Editing a minibinder against a Zhouia PAS domain-containing protein

The target is a PAS domain-containing protein from Zhouia, possibly just one domain of it: MKTLKSSGAPLVCWDIYGSFMKDQTNLINKQNDLEVLSYLKKLNRWKTDIHSIVDQVHYDALVLTDTKQEIKWISKGFKQMTGYSIKNTIGRKPKFLQGKDTCPTTLNFIRRMLREQVPFSAKLTNYRKNGEAYHCQINVIPLKNNQNRTTHFIALENETQYNR

The starting minibinder is: DEEEELEALLNPLMNMLEDGDDDDDADDEDEDEDMEAMFSAFDPETARELRRLYRRYRRRRYGLRALQ

Structure prediction before any mutation:
């Protein structure tokens, strides 16, 4: 939690302006994401109430994958977070974001949870297109259809400072 | 009715391509490739309809510039 008193120099003005502009962009991006997800819910007949979940939480990025972990849709925030274009992301598995410092134990945990088709959270190190490492908290939710079959997973992602 | 829903989906998909008001040379070919990638992630029937609607949108936008 940050207070407006965290700095007392001209940088305070920059922080306030940046925060305001980020808030407006986040609102527009979230509304756009909710519109896409609403249509995807209808097309895939998802019973999972993803709209309420996404609307109520903060996230930097969204990633939708199928049961083979192939990416089917990404939010604009995902492009901004990773630096990868839409055309170079759709159809790939998210493992292309991993690198030398991505913890294998965490990857095994993620693999197991995806196989079990349960909601889960994890923290991992990923890499942007430019090679910069970043730390990411993911919250993954299986999306089930009218027949109670998981058809997709959605990951709500937040860039974090470090694994603390 | 279904066409209206798919046409409404087209707008938020296109919004993913915009990076604010920056009018760097709009690279229409890169945007078309990104849109095609997104369309191809849908079932074939939906993808075909989205492509058709996107082409119609492009013609209207392009045609307005060409009206003299």
């Amino acid at each position: 939690m940050k207070t407006l008193k965290s700095s007392g120099a001209p940088l305070v003005c920059w922080d306030i302006y940046g925060s305001f502009m980020k808030d407006q962009t986040n609102l527009i991006n979230k509304q756009n994401d909710l519109e896409v997800l609403s249509y995807l819910k209808k097309l895939n007949r998802w019973k999972t109430d993803i709209h309420s979940i996404v609307d109520q939480v903060h996230y930097d990025a969204l990633v939708l994958t199928d049961t083979k972990q192939e990416i089917k849709w990404i939010s604009k925030g995902f492009k901004q977070m990773t630096g990868y274009s839409i055309k170079n992301t759709i159809g790939r598995k998210p493992k292309f974001l991993q690198g030398k410092d991505t913890c294998p134990t965490t990857l095994n945990f993620i693999r197991r949870m995806l196989r079990e088709q349960v909601p889960f959270s994890a923290k991992l190190t990923n890499y942007r297109k430019n090679g910069e490492a970043y730390h990411c908290q993911i919250n993954v939710i299986p999306l089930k259809n009218n027949q109670n079959r998981t058809t997709h997973f959605i990951a709500l992602e937040n860039e974090t400072q470090y694994n603390r | 009715d279904e066409e209206e829903e798919l046409e409404a989906l087209l707008n938020p998909l296109m919004n993913m391509l915009e990076d604010g008001d920056d009018d760097d040379d709009a690279d229409d070919e890169d945007e078309d490739e990104d849109m095609e990638a997104m369309f191809s992630a849908f079932d074939p029937e939906t993808a075909r309809e989205l492509r058709r609607l996107y082409r119609r949108y492009r013609r209207r936008r392009y045609g307005l510039r060409a009206l003299q």

Every structure and outcome here is a computed prediction, with no binding measurement behind it.

The first variant is N15L+L17F+D34E. In the starting binder, N15 hydrogen-bonds to target N32, L17 grazes target K79 and I86, and D34 rests on target I86 while hydrogen-bonding to the backbone of target K87. The combination is predicted to be severely damaging. No reliable bound arrangement emerges, so there are no new contacts to read. Leucine cannot make asparagine's side-chain hydrogen bond, but any of the edits could be responsible.

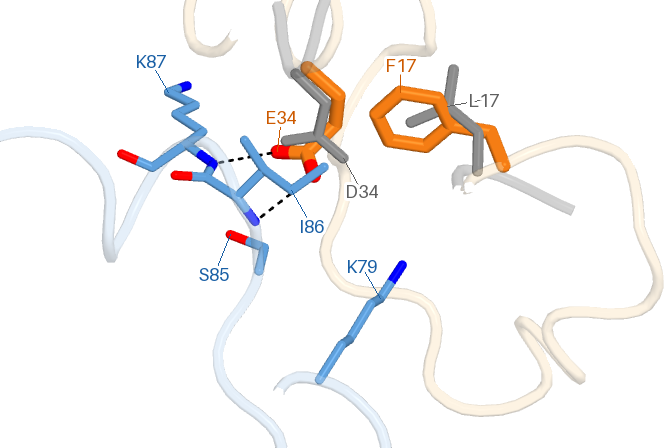
D34E and L17F near target K79, I86 and K87, with old side chains in gray, new ones in orange and target residues in blue. The close-ups each come from a single predicted structure, whose polar contacts are dashed; the text counts only contacts that most of the models share.

M16F+L17V changes L17 along with M16, which lies against target W73, I74 and I86 and makes a backbone hydrogen bond to target K79. This variant comes out behind in the prediction, and the starting design remains the incumbent. Again the binder cannot be placed with confidence. A rigid ring may fit poorly where methionine could flex, or valine may weaken the helix.

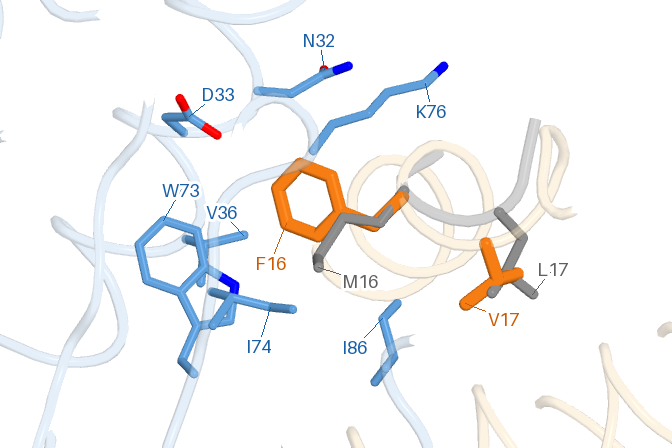
M16F+L17V beside target V36, W73, I74 and I86.

A8R puts a long, positive side chain in place of a first-helix alanine that touches target Y39. It is predicted to destabilize the complex. The arginine finds no lasting partner, and M16 loses its backbone bond to target K79, although A37 picks up target I86. Giving up a small nonpolar contact with no replacement at that position may be the cost.

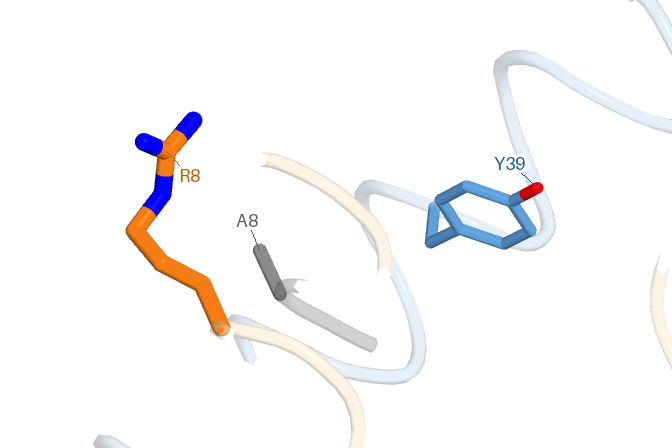
A8R next to target Y39.

P12A replaces a proline within the first helix that contacts target E35 and V36 and makes a backbone hydrogen bond to target N32. The edit is predicted to be advantageous, and this variant becomes the incumbent. A12 sits against target N32 and E35, and T46 gains contact with target Y39, while M16 loses its bond to target K79. Alanine restores the backbone NH that proline lacks, so a more regular helix is the likely benefit.

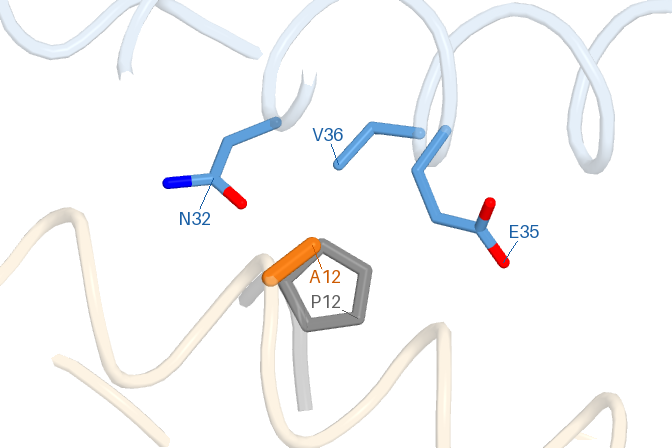
P12A with target N32, E35 and V36.

M38V shortens a second-helix methionine that leans on target I86. The prediction puts it behind the incumbent. Valine still reaches that isoleucine, but N15 loses its hydrogen bond to target N32. A short, beta-branched side chain probably fills this space less well and may shift how the binder sits.

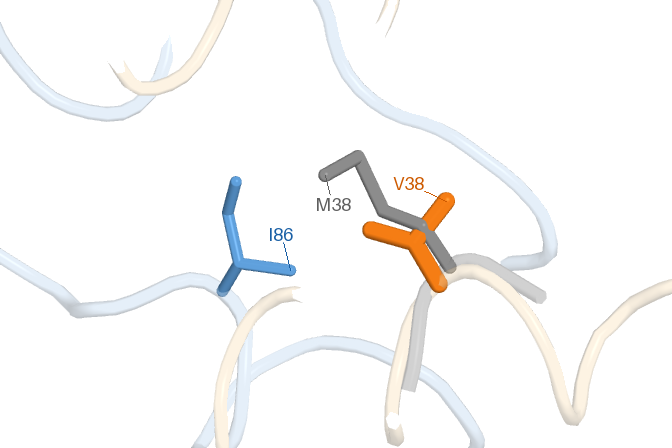
M38V beside target I86.

D43N removes the charge from a binder loop residue in contact with target L43. It is predicted to be tolerated, with no gain, so the incumbent stays. Asparagine only brushes the leucine, while M16 recovers its backbone bond to target K79. The charge seems to matter little beside this nonpolar neighbor.

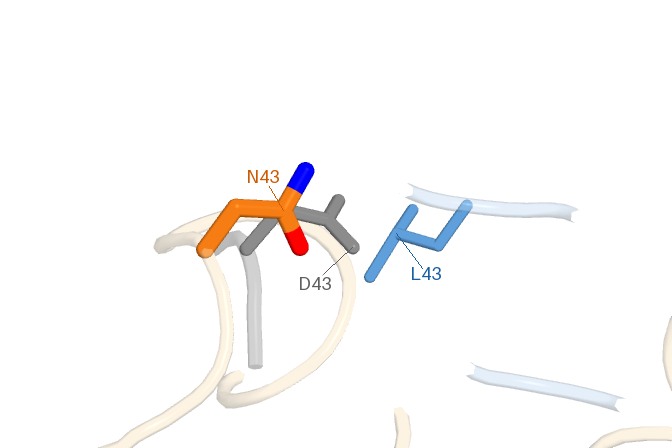
D43N near target L43.

E33R+D34N alters two acids on the binder's second helix: E33 forms a salt bridge with target K87, and D34 holds that lysine's backbone and touches target I86. The pair is predicted to be damaging. N34 preserves the aspartate's contacts, whereas R33 brings a positive charge close to the lysine. Repulsion is the likeliest explanation, though neither edit is tested alone.

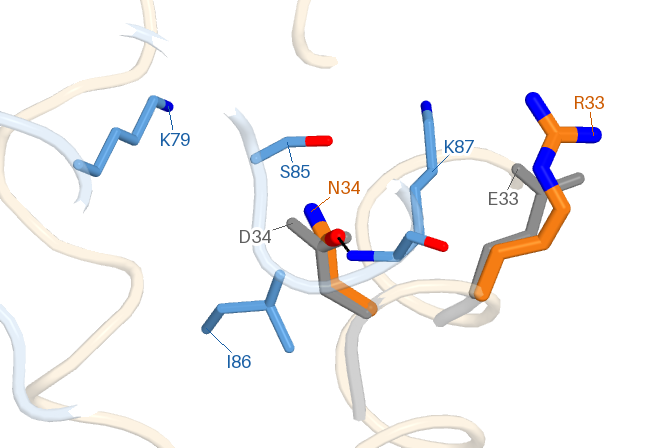
E33R+D34N around target S85, I86 and K87.

In E33K+A37G, the same salt-bridging glutamate changes together with A37, which nestles against target K87 and I90. This variant is predicted to destabilize the complex. K33 still touches target K87 but cannot pair with its charge, and G37 only skims target K72 and I90. Charge reversal, the missing methyl group and glycine's flexibility could all contribute.

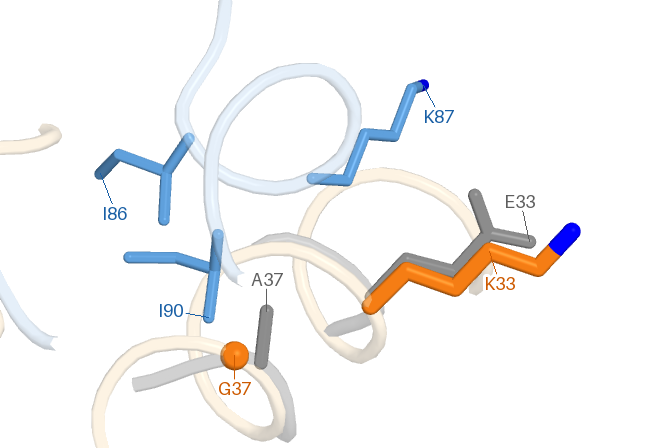
E33K+A37G with target I86, K87 and I90.

D22K+E33L changes a loop aspartate with no regular target partner and, again, the glutamate paired with target K87. The prediction is level with the incumbent, which is retained. L33 lies along the lysine without a salt bridge, and M16 trades its contact with target W73 for the backbone bond to target K79. The bridge therefore looks dispensable, which suggests that the preceding two variants suffer from the positive charge or their companion edits.

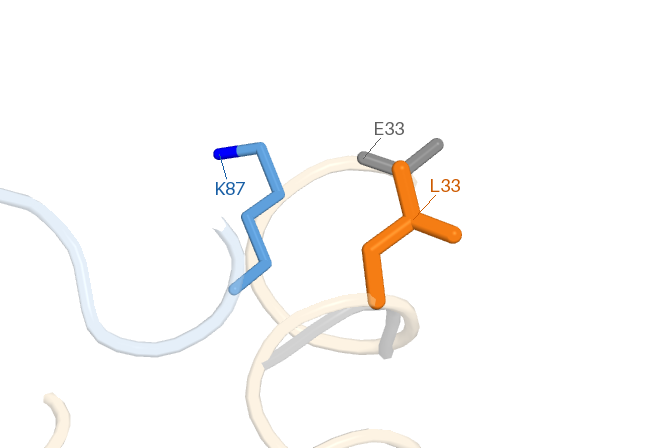
E33L alongside target K87.

D22E+D30K+D34N edits that loop position, the D30 salt bridge to target K87, and D34 with its hold on target I86 and the K87 backbone. It comes out behind in the prediction. Neither E22 nor K30 settles on the target, while N34 keeps the old contacts. A12 gains a backbone bond to target N32 and D19 meets target K76, but N15 loses its bond to target N32 and F42 leaves target Y39. Another positive charge near target K87 is a plausible cause, though D34N could share the blame.

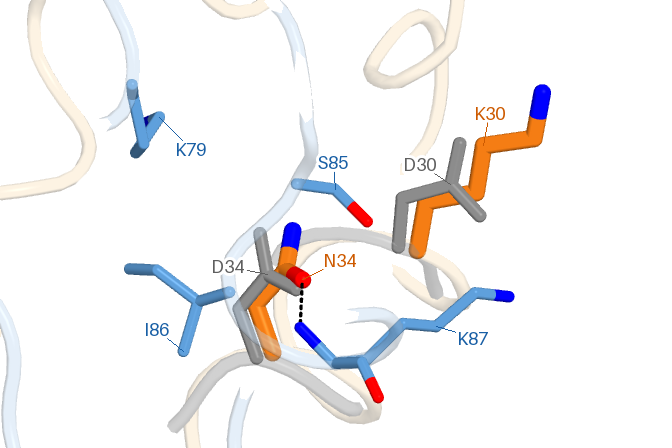
D30K and D34N near target S85, I86 and K87.

L9Y+N15H changes a leucine lying on target V36 and Y39 and an asparagine that hydrogen-bonds to target N32 and, through the backbone, to target K76. The pair is predicted to destabilize the complex greatly. Y9 keeps its neighbors and adds target L40, while H15 touches target N32 with neither hydrogen bond. E5 gains contact with target K42, but L13 comes off target V36 and T46 off target Y39. The larger ring may wedge the surfaces apart, compounding the lost bonds.

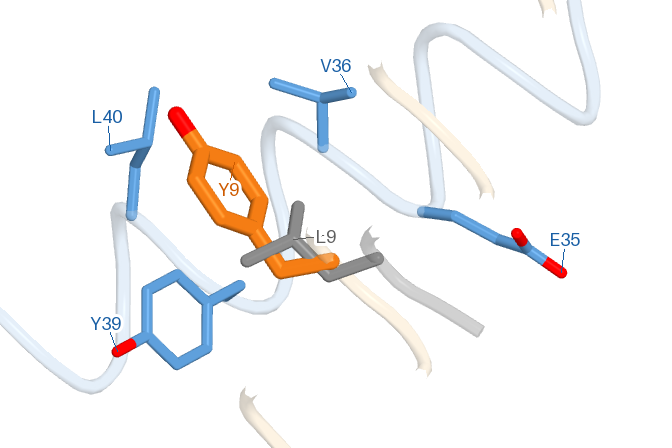
L9Y among target E35, V36, Y39 and L40.

Next is A8R+M16I. In the incumbent, A8 only grazes target E35, and M16 rests on target W73 and S75. The variant comes out ahead in the prediction, and both edits are carried forward. R8 forms a salt bridge with target E35, I16 adds target K76 to methionine's contacts, and M38 reaches target W73. N15 loses its bond to target N32, and A41 its contact with target K72. Since A8R alone was unfavorable with proline at position 12, either the changed helix now lets arginine find the glutamate or isoleucine supplies the gain, and both may be true.

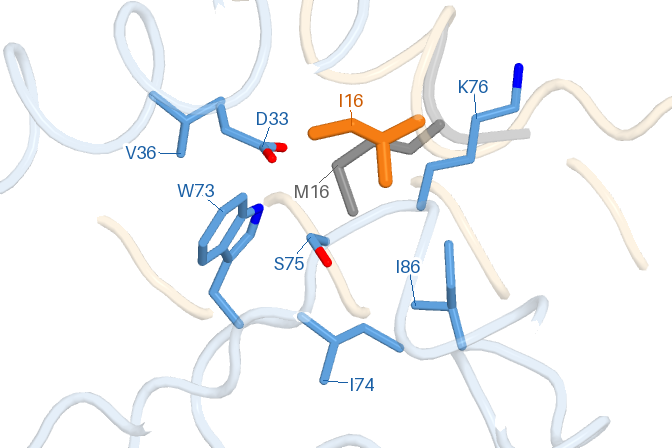
M16I with target W73, I74, S75 and K76.

L10F+E33D+A47Q shortens the acid paired with target K87 and changes two residues that have no consistent target contact. Together they are predicted to stabilize the complex, giving a new incumbent. Binder D33 keeps the salt bridge and N15 regains its bond to target N32, while L6 loses target Y39 and I16 loses target S75. A shorter acid might hold the lysine more neatly, but the contacts do not single out a cause.

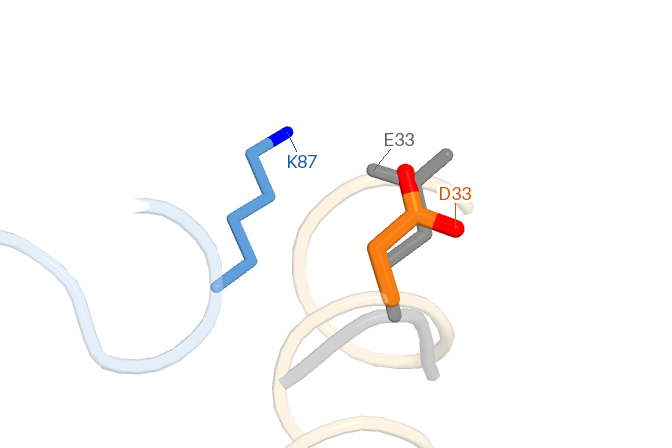
Binder edit E33D beside target K87.

M14L+D30E swaps a methionine that does not engage the target and lengthens the other acid bridged to target K87. This is predicted to be neutral and is not kept. L14 remains unengaged, E30 makes only glancing contact with the lysine, and L17 slips off target I86. Binder D33 may be enough to satisfy the charge.

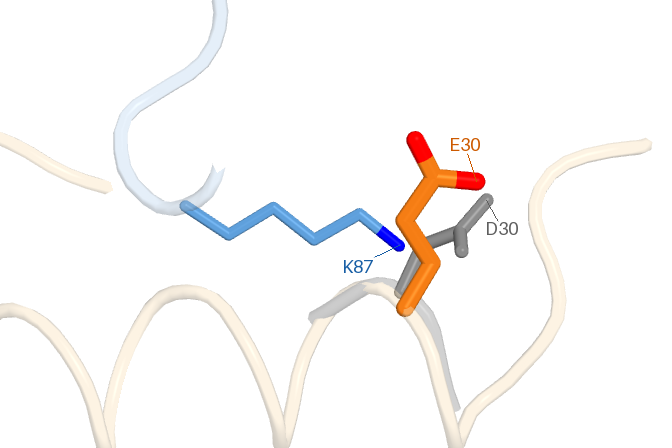
D30E near target K87.

E4A+G20P involves two first-helix residues, neither with a persistent target partner. The prediction is essentially unchanged, and so is the incumbent. Neither new residue engages the target. Proline is probably harmless here because position 20 lies at the end of the helix.

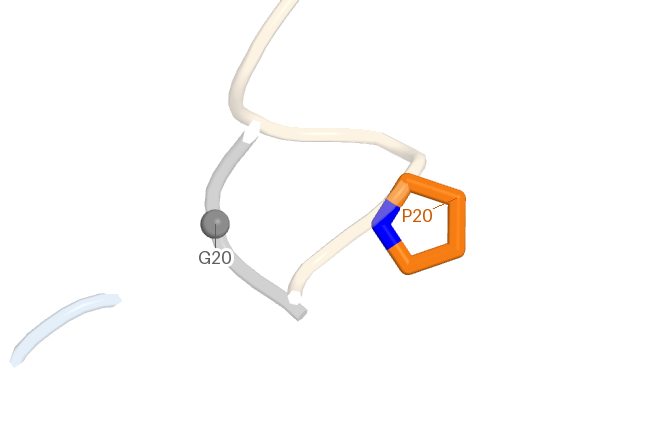
G20P, with the old binder overlaid on the new pose and no target residue close enough to draw.

D19G+D27S+D30E changes three binder aspartates: D19 lightly touches target K76 and K79, D27 sits in a loop without a target partner, and D30 bridges to target K87. The set is predicted to be tolerated but does not displace the incumbent. G19 and S27 make no lasting contact, and E30 again only brushes the lysine. These acids apparently contribute little.

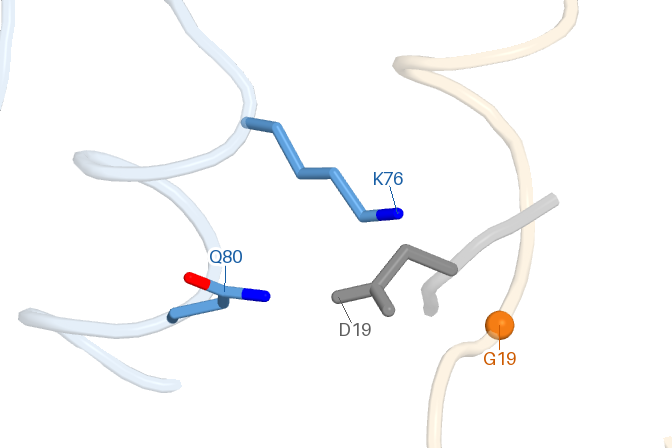
D19G near target K76 and Q80.

M38R introduces a charge where methionine lies against target W73 and I86. This single edit is predicted to be severely damaging. Arginine keeps target I86 and hydrogen-bonds to the backbone of target I74, but gives up the tryptophan. I16 and L17 both lose their backbone bonds to target K79, and L17 leaves target I86. Placing a charged group in this nonpolar patch probably costs far more than the new bond returns.

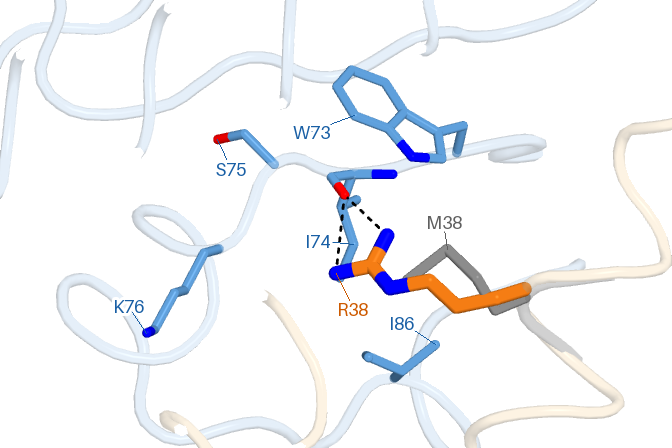
M38R among target W73, I74 and I86.

D28E+S40T+L64G changes S40, which skims target I90, and two residues without sustained target contact. The variant ties with the incumbent in the prediction and is not adopted. T40 touches the isoleucine just as lightly, and E28 and G64 remain unengaged, so these positions appear peripheral.

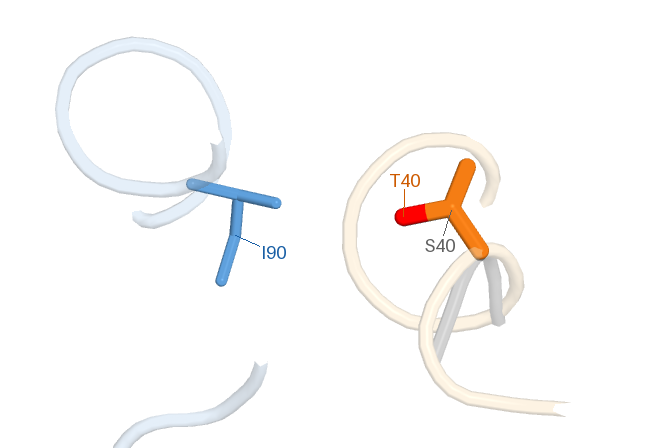
S40T beside target I90.

The best design overall carries A8R+L10F+P12A+M16I+E33D+A47Q. It comes out far ahead of the start in the prediction, with a confidently modelled interface: DEEEELERLFNALMNILEDGDDDDDADDEDEDDDMEAMFSAFDPETQRELRRLYRRYRRRRYGLRALQ

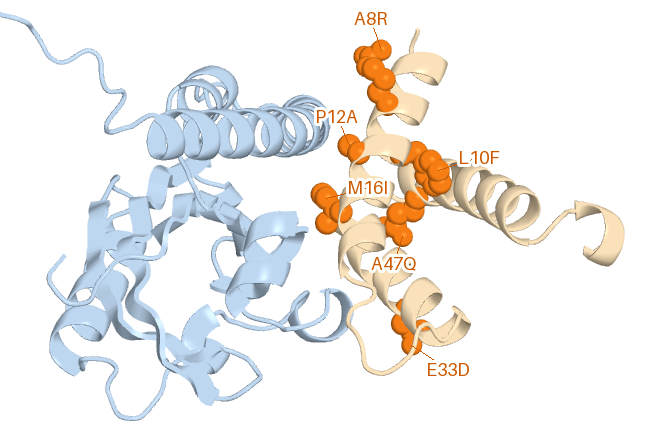
The whole final complex, with the target in pale blue, the binder in pale orange and side chains that differ from the start as orange spheres.

The predictions favor a regular first helix laid along target N32, E35, V36 and Y39. That means alanine rather than proline at binder position 12, leucines at 9 and 13 for the nonpolar surface, and asparagine at 15 to hydrogen-bond with target N32. Binder E5 pairs with target K42, and R8 with target E35, although the arginine is favored only in the company of A12 and I16. Binder F42 and T46 add cover around target Y39.

At target W73 and I86, the predictions favor nonpolar side chains such as binder I16, L17 and M38. The evidence is clearest at 38, where methionine beats valine and far outdoes arginine. Around target K87, the favored arrangement has aspartates at binder positions 30, 33 and 34 and alanine at 37, though either salt bridge seems expendable by itself.

The changes to avoid, on these predictions, are arginine or valine at 38 and positive charges at 30 or 33. Aromatic rings at 9, 16 or 17, glycine at 37 and replacements for N15 or D34 also deserve caution, although each appears only alongside other edits.